Target, a MmcQ/YjbR family DNA-binding protein from Bacteroidota: MNLEELRQYCMSLPGVTEDVKWEDNLCFCVGGKIFTMAGLTDTGTLCFKVTPEQYSELIDSEHFISAPYLGRAKWVFMHDFNYISENELKEWIAKSYEIIKAKLTKRVLSQIERA

Starting design, an 82-residue minibinder: MKLTLKELKEILEEYVAEHEAVAEKAVKEGKSNKEIEKIMKKGFKNKAKEIRKEHGEEAEEIIAKLKFIVLLIVLEILENRQ

In the starting model, binder helix 3 lay across the target's strands, meeting Ile34, Met37, Cys47, Trp75 and Phe77. Helix 1 followed the target stretch from Ile59 to Arg72, while helices 2 and 3 both touched the target's loop residue Trp22. All the structures here were computed, and each outcome is likewise a prediction about binding rather than a measurement. Every round mutated the best binder so far, called the reference.

Round 1 combined leucine 5 to methionine with glutamate 37 to threonine, and computed binding stayed about level. Met5 touched the same target residues as the leucine: Glu62, His63 and His79. Thr37 gave up a hydrogen bond to target Trp22, while new hydrogen bonds appeared elsewhere. Neither mutation was kept.

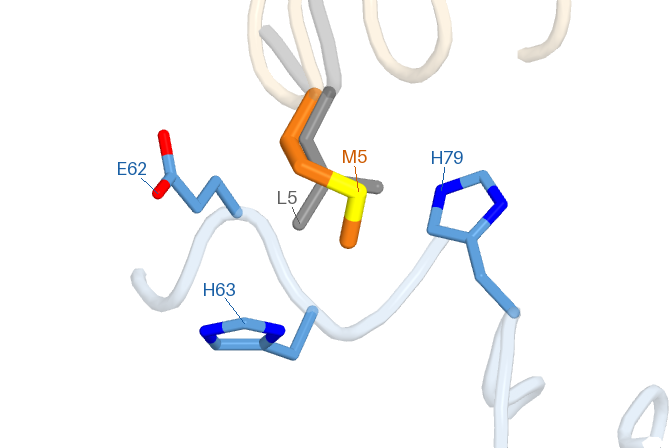
Leucine 5 to methionine, with the old side chain in gray, the new one in orange, and target Glu62, His63 and His79 in blue. These views use one predicted model apiece and draw its polar contacts as dashes; the description keeps to bonds found in a majority of the models.

Round 2 changed leucine 5 to glutamate, which came out about even in the prediction. Glu5 hydrogen-bonded to target His63 and Tyr83 but sat near the negative charge of target Glu62. The new bonds and the repulsion may have cancelled.

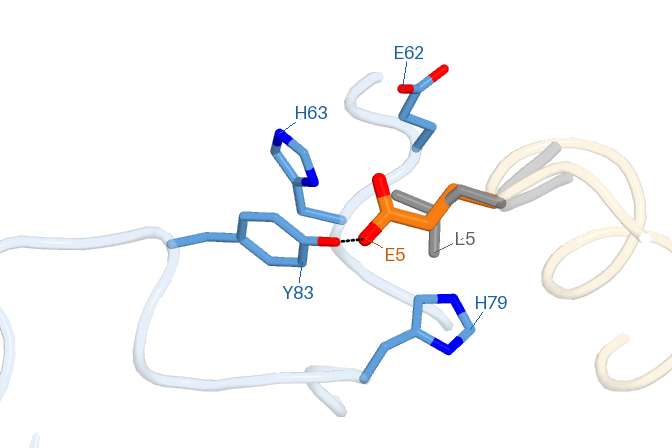
Leucine 5 to glutamate, with target Glu62, His63, His79 and Tyr83.

In round 3, leucine 71 to histidine made little difference to predicted binding. The ring kept the leucine's contacts with target Lys21, Trp22, Asn25 and Met37 and added a hydrogen bond to Asn25. A polar side chain seemed acceptable here if it still filled the space. The starting design remained the reference.

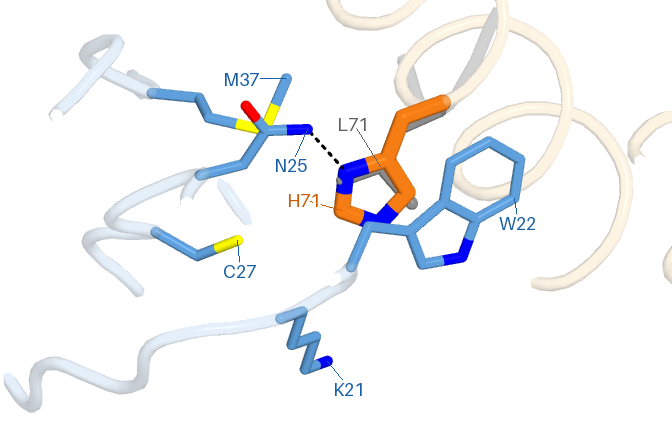
Leucine 71 to histidine, among target Lys21, Trp22, Asn25 and Met37.

Round 4, glutamate 79 to leucine, was predicted to strengthen binding. The glutamate had rested against target Lys33 and hydrogen-bonded to the backbone of target Ile34. Leu79 only grazed that area, but binder Asn80 took over both contacts and added a backbone hydrogen bond to Lys33. The gain may therefore have come from the neighbour settling in, more than from leucine packing. This design became the reference.

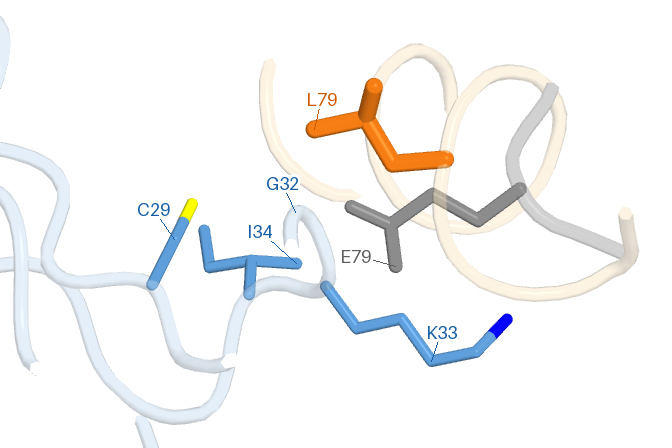
Glutamate 79 to leucine, near target Cys29, Gly32, Lys33 and Ile34.

Round 5 paired leucine 12 to threonine with isoleucine 77 to threonine and came out behind in the prediction. Thr12 still reached target Ile65, but Thr77 lost its hold on target Tyr69, as did a hydrogen bond from binder Arg81. Both mutations removed hydrophobic surface, a plausible cost that could not be assigned to either alone.

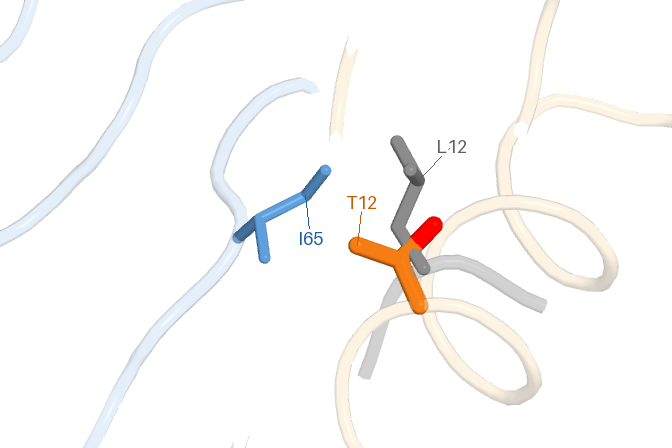
Leucine 12 to threonine, beside target Ile65.

Round 6 introduced leucine 5 to lysine and leucine 71 to isoleucine, and computed binding went down. Lys5 traded packing against target His63 and His79 for hydrogen bonds to the target backbone at Ser61 and Phe64. Binder Lys9 lost its own bonds to target Ile59 and Ser61, so the lysines may have competed. Ile71 kept the leucine's partners, though its different shape could also have mattered.

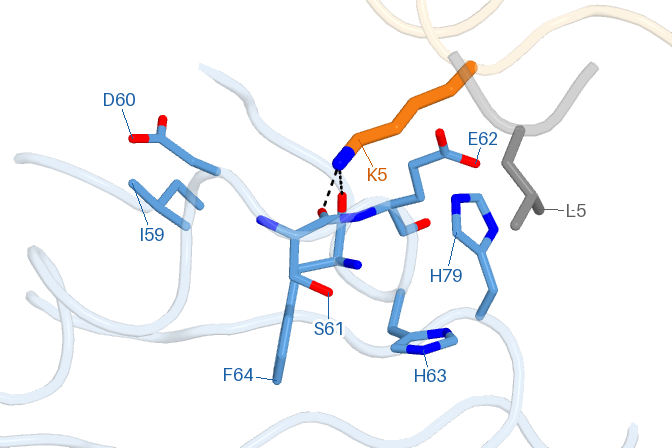
Leucine 5 to lysine, with target Ile59 through Phe64 and His79.

Round 7, leucine 8 to methionine, was roughly equal by the score and was not kept. Either side chain leaned on target His79, so the more flexible methionine apparently offered nothing extra.

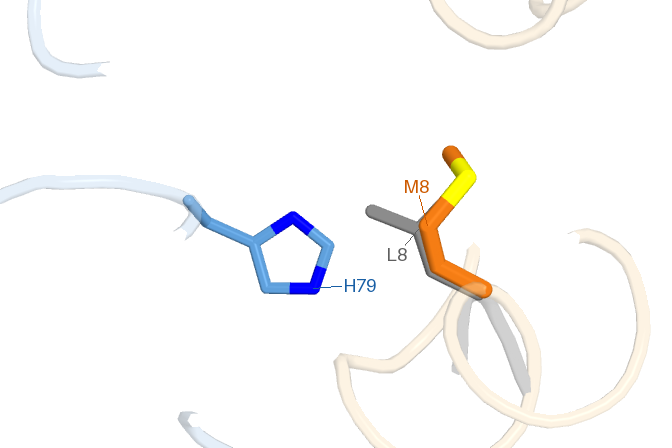
Leucine 8 to methionine, beside target His79.

In round 8, valine 16 to methionine was predicted to weaken binding. Met16 kept the valine's contact with target Ala67 and reached Ser66 too, but binder Leu8 came off target His79. A longer side chain may have nudged helix 1 out of its seat.

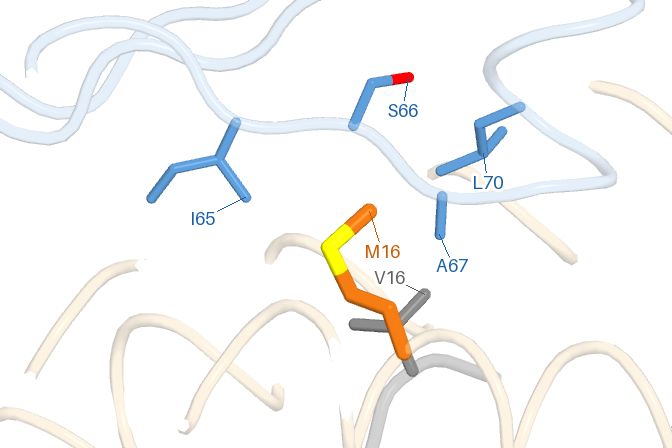
Valine 16 to methionine, with target Ile65, Ser66, Ala67 and Leu70.

Round 9 took glutamate 61 to arginine and left computed binding essentially unchanged. Reversing a negative charge near target Asp42 might look helpful, but the glutamate had hardly touched it and the arginine found no lasting partner. Glu61 stayed.

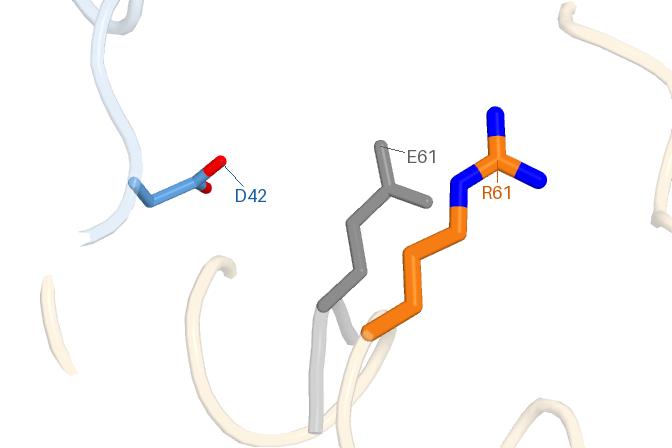
Glutamate 61 to arginine, with target Asp42.

Round 10, valine 16 to isoleucine, was inferior by the score. Contact with target Ala67 survived, but binder Lys9 lost its hydrogen bonds to the target backbone at Ile59 and Ser61, and its packing against Glu62. Even one extra carbon seemed enough to disturb the helix two turns away.

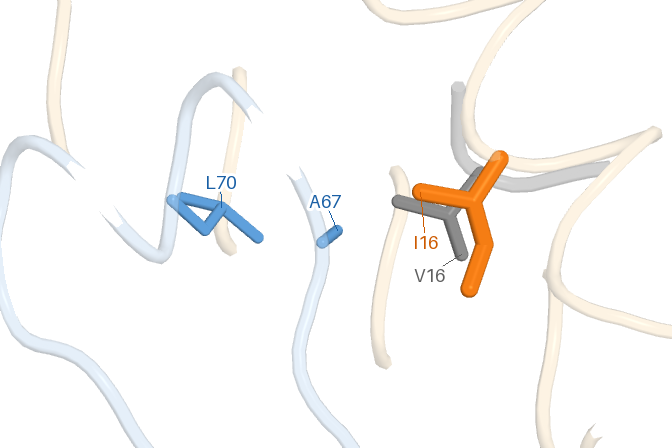
Valine 16 to isoleucine, with target Ala67 and Leu70.

With valine 70 to leucine in round 11, computed binding fell. The valine had sat against target Trp22, whereas the larger leucine merely brushed it, suggesting that shape counted for more than size. Binder Asn80 also let go of target Lys33 and Ile34.

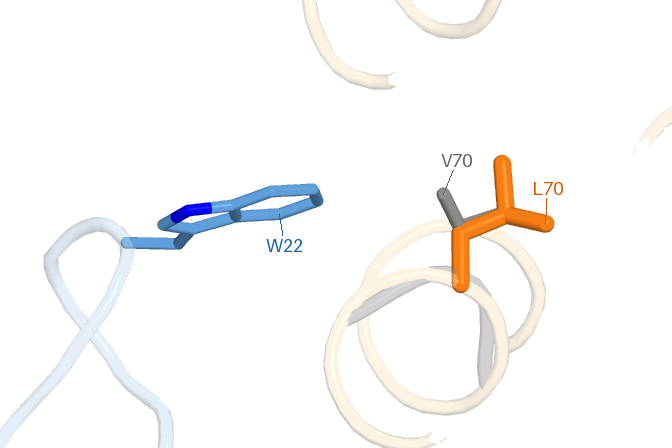
Valine 70 to leucine, beside target Trp22.

Round 12 changed leucine 75 to tyrosine and came out behind in the prediction. Tyr75 still met target Lys21 and Ile34, but the binder's Asn80 contacts disappeared again. The bulky ring may have propped the end of helix 3 away from the target.

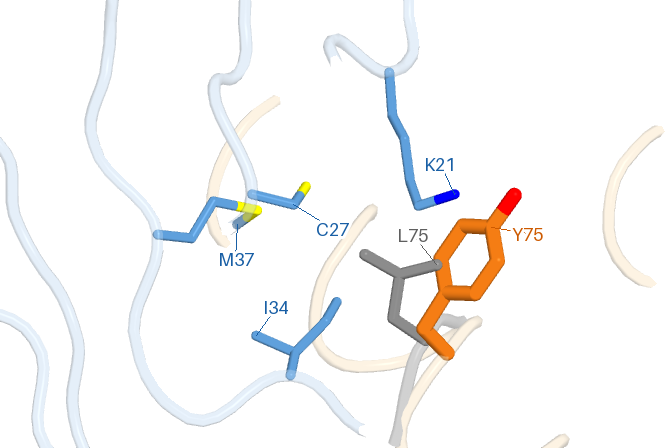
Leucine 75 to tyrosine, among target Lys21, Cys27, Ile34 and Met37.

Round 13, leucine 75 to glycine, was predicted to weaken binding greatly. With no side chain, the position lost its packing against target Lys21 and Ile34, and contacts along helix 1 changed as well. Glycine probably left a gap, and it also tends to destabilize helices.

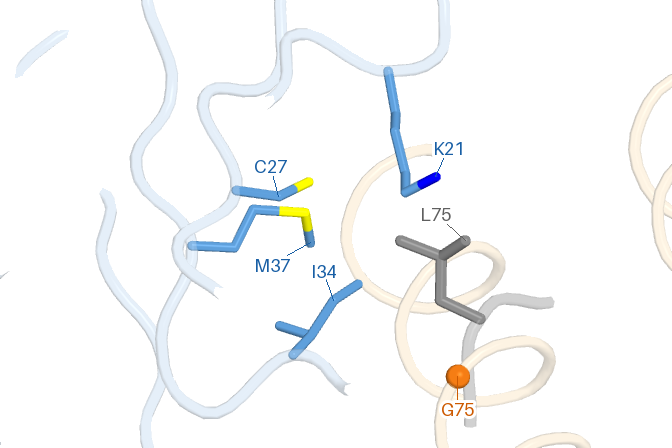
Leucine 75 to glycine, with target Lys21, Cys27, Ile34 and Met37.

Round 14 combined glutamate 61 to lysine with phenylalanine 68 to glutamine, and computed binding went up. The phenylalanine had covered a broad target patch including Met37, Thr45, Cys47 and Phe77. Gln68 covered less, but stayed against Met37 and Phe77 and hydrogen-bonded to Thr45 and the Met37 backbone, polar groups that a phenyl ring could not satisfy. Lys61, like the glutamate, only skimmed target Asp42. That and the neutral arginine result pointed toward Gln68, although neither mutation was tested alone. Both entered the reference, joining Leu79.

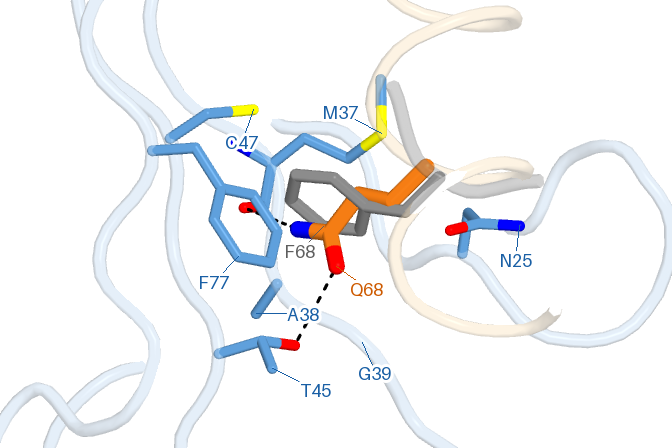
Phenylalanine 68 to glutamine, with target Asn25, Met37, Thr45, Cys47 and Phe77.

In round 15, leucine 71 to asparagine plus glutamate 76 to leucine was inferior by the score. Asn71 held on to target Trp22 but no longer reached Lys21, Asn25 or Met37. Leu76 stayed against target Tyr69 and replaced a hydrogen bond to target Trp75 with packing. The short asparagine looked the likelier cause, though this pair alone could not settle it. Both mutations were dropped.

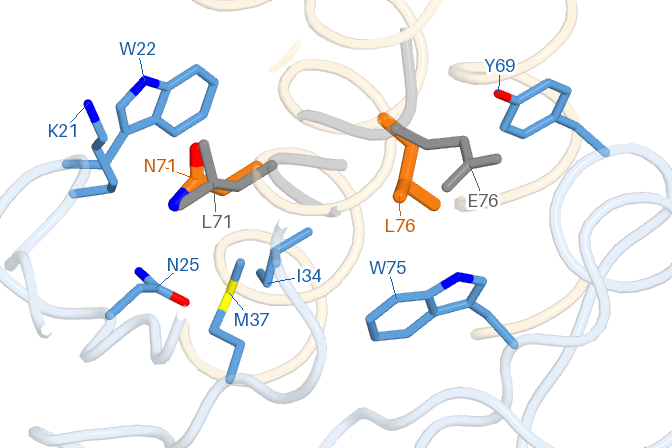
Leucine 71 to asparagine and glutamate 76 to leucine, with target Lys21, Trp22, Asn25, Met37, Tyr69 and Trp75.

Round 16 took leucine 75 to serine, and computed binding dropped sharply. Ser75 touched target Ile34 but lost Lys21, and helix 1 shed some backbone hydrogen bonds to the target. Together with glycine and tyrosine, this suggested a site suited to a hydrophobic side chain of about leucine's size.

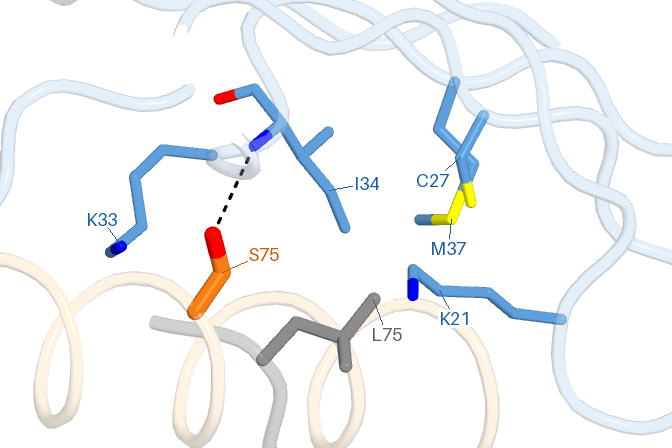
Leucine 75 to serine, with target Lys21, Cys27, Lys33, Ile34 and Met37.

Round 17 paired lysine 61 to glutamate with leucine 72 to glutamate and came out far behind in the prediction. Leu72 had nestled among target Met37, Cys47 and Trp75. Glu72 met target Phe77 instead, and the whole binder shifted. Earlier references had carried Glu61, so the probable cause was the cost of burying a charge at position 72.

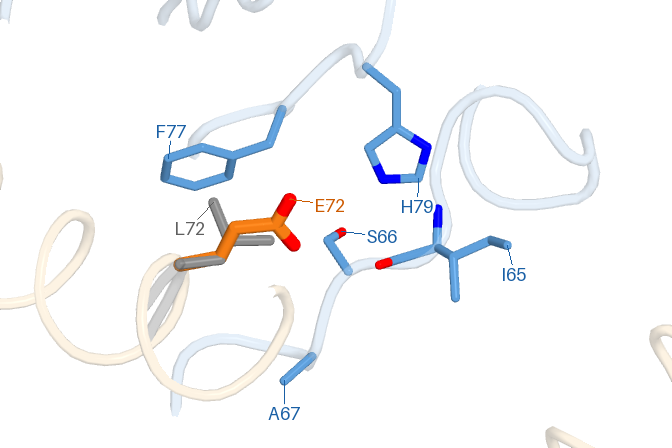
Leucine 72 to glutamate, with the old binder overlaid on the new pose beside target Ile65, Ser66, Ala67, Phe77 and His79.

Round 18 tested glutamate 76 to leucine alone, and it came out ahead in the prediction. The hydrogen bond to target Trp75 again gave way to packing against both that residue and target Tyr69, aromatic neighbours that plausibly suited a nonpolar side chain. Leu76 joined the reference. This design differed from that of round 15 only at position 71, which identified Asn71 as the liability there.

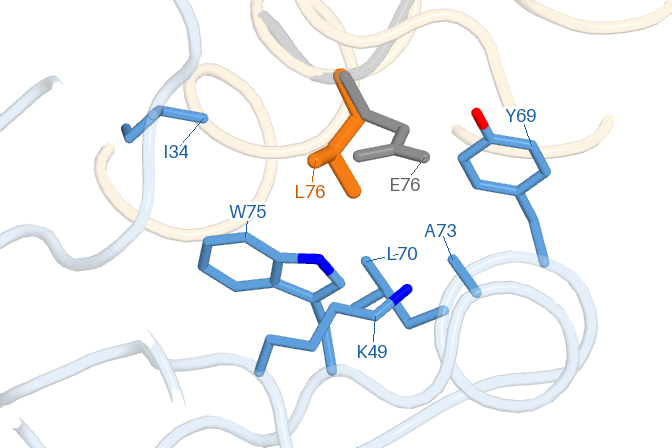
Glutamate 76 to leucine, with target Lys49, Tyr69, Leu70, Ala73 and Trp75.

In round 19, valine 16 to phenylalanine was far inferior by the score. Phe16 lost the contact with target Ala67 and found no stable replacement, while binder Leu8 left target His79 and binder Lys9 lost bonds to the target backbone. As with methionine and isoleucine, there seemed to be too little room.

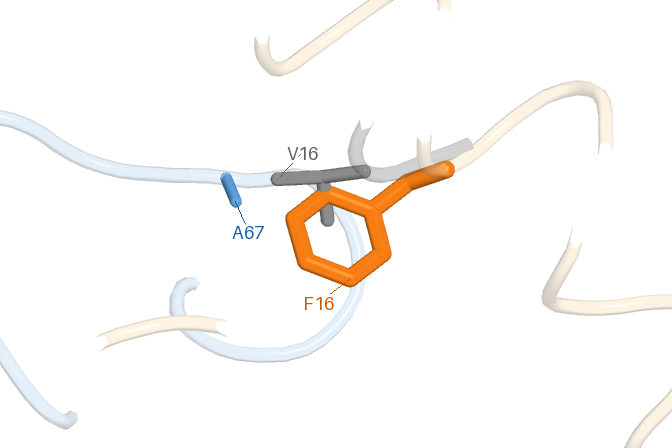
Valine 16 to phenylalanine, with the old binder overlaid on the new pose near target Ala67.

The best design was that of round 18, far ahead of the start in the prediction. It carried glutamate 61 to lysine, phenylalanine 68 to glutamine, glutamate 76 to leucine and glutamate 79 to leucine.

Final sequence: MKLTLKELKEILEEYVAEHEAVAEKAVKEGKSNKEIEKIMKKGFKNKAKEIRKEHGEEAEKIIAKLKQIVLLIVLLILLNRQ

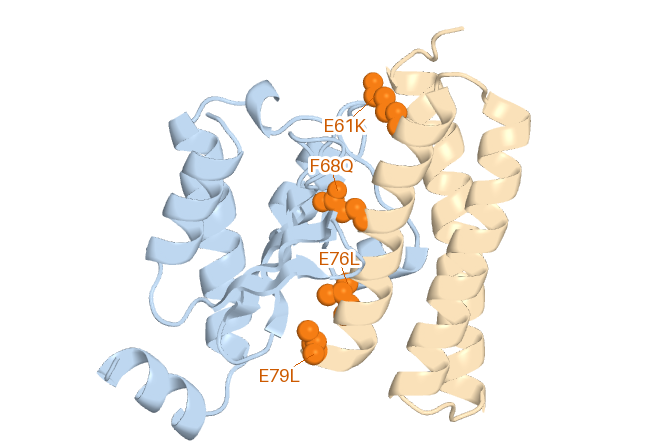
The final complex, with the target in pale blue, the binder in pale orange and the side chains that differ from the start as orange spheres.

Against this target, the predictions favored a closely fitted hydrophobic face on binder helix 3: Leu72 against target Met37, Cys47 and Trp75, Leu75 against target Lys21 and Ile34, and Leu76 against target Tyr69 and Trp75. Beside target Trp22, they preferred valine to leucine at binder position 70, and enough bulk at 71, whether leucine or histidine. They also favored a hydrogen-bonding glutamine at 68, tested only alongside Lys61, and leucine at 79, with binder Asn80 bonding to the target backbone.

On helix 1, they favored the small Val16 against target Ala67, with binder Lys9 free to reach the target backbone. Binder positions 5, 8, 37 and 61 each tolerated some change. The things to avoid were anything larger than valine at 16, a short polar residue at 71, probably a charge at 72, a tiny or bulky side chain at 75, and threonines at 12 and 77 together.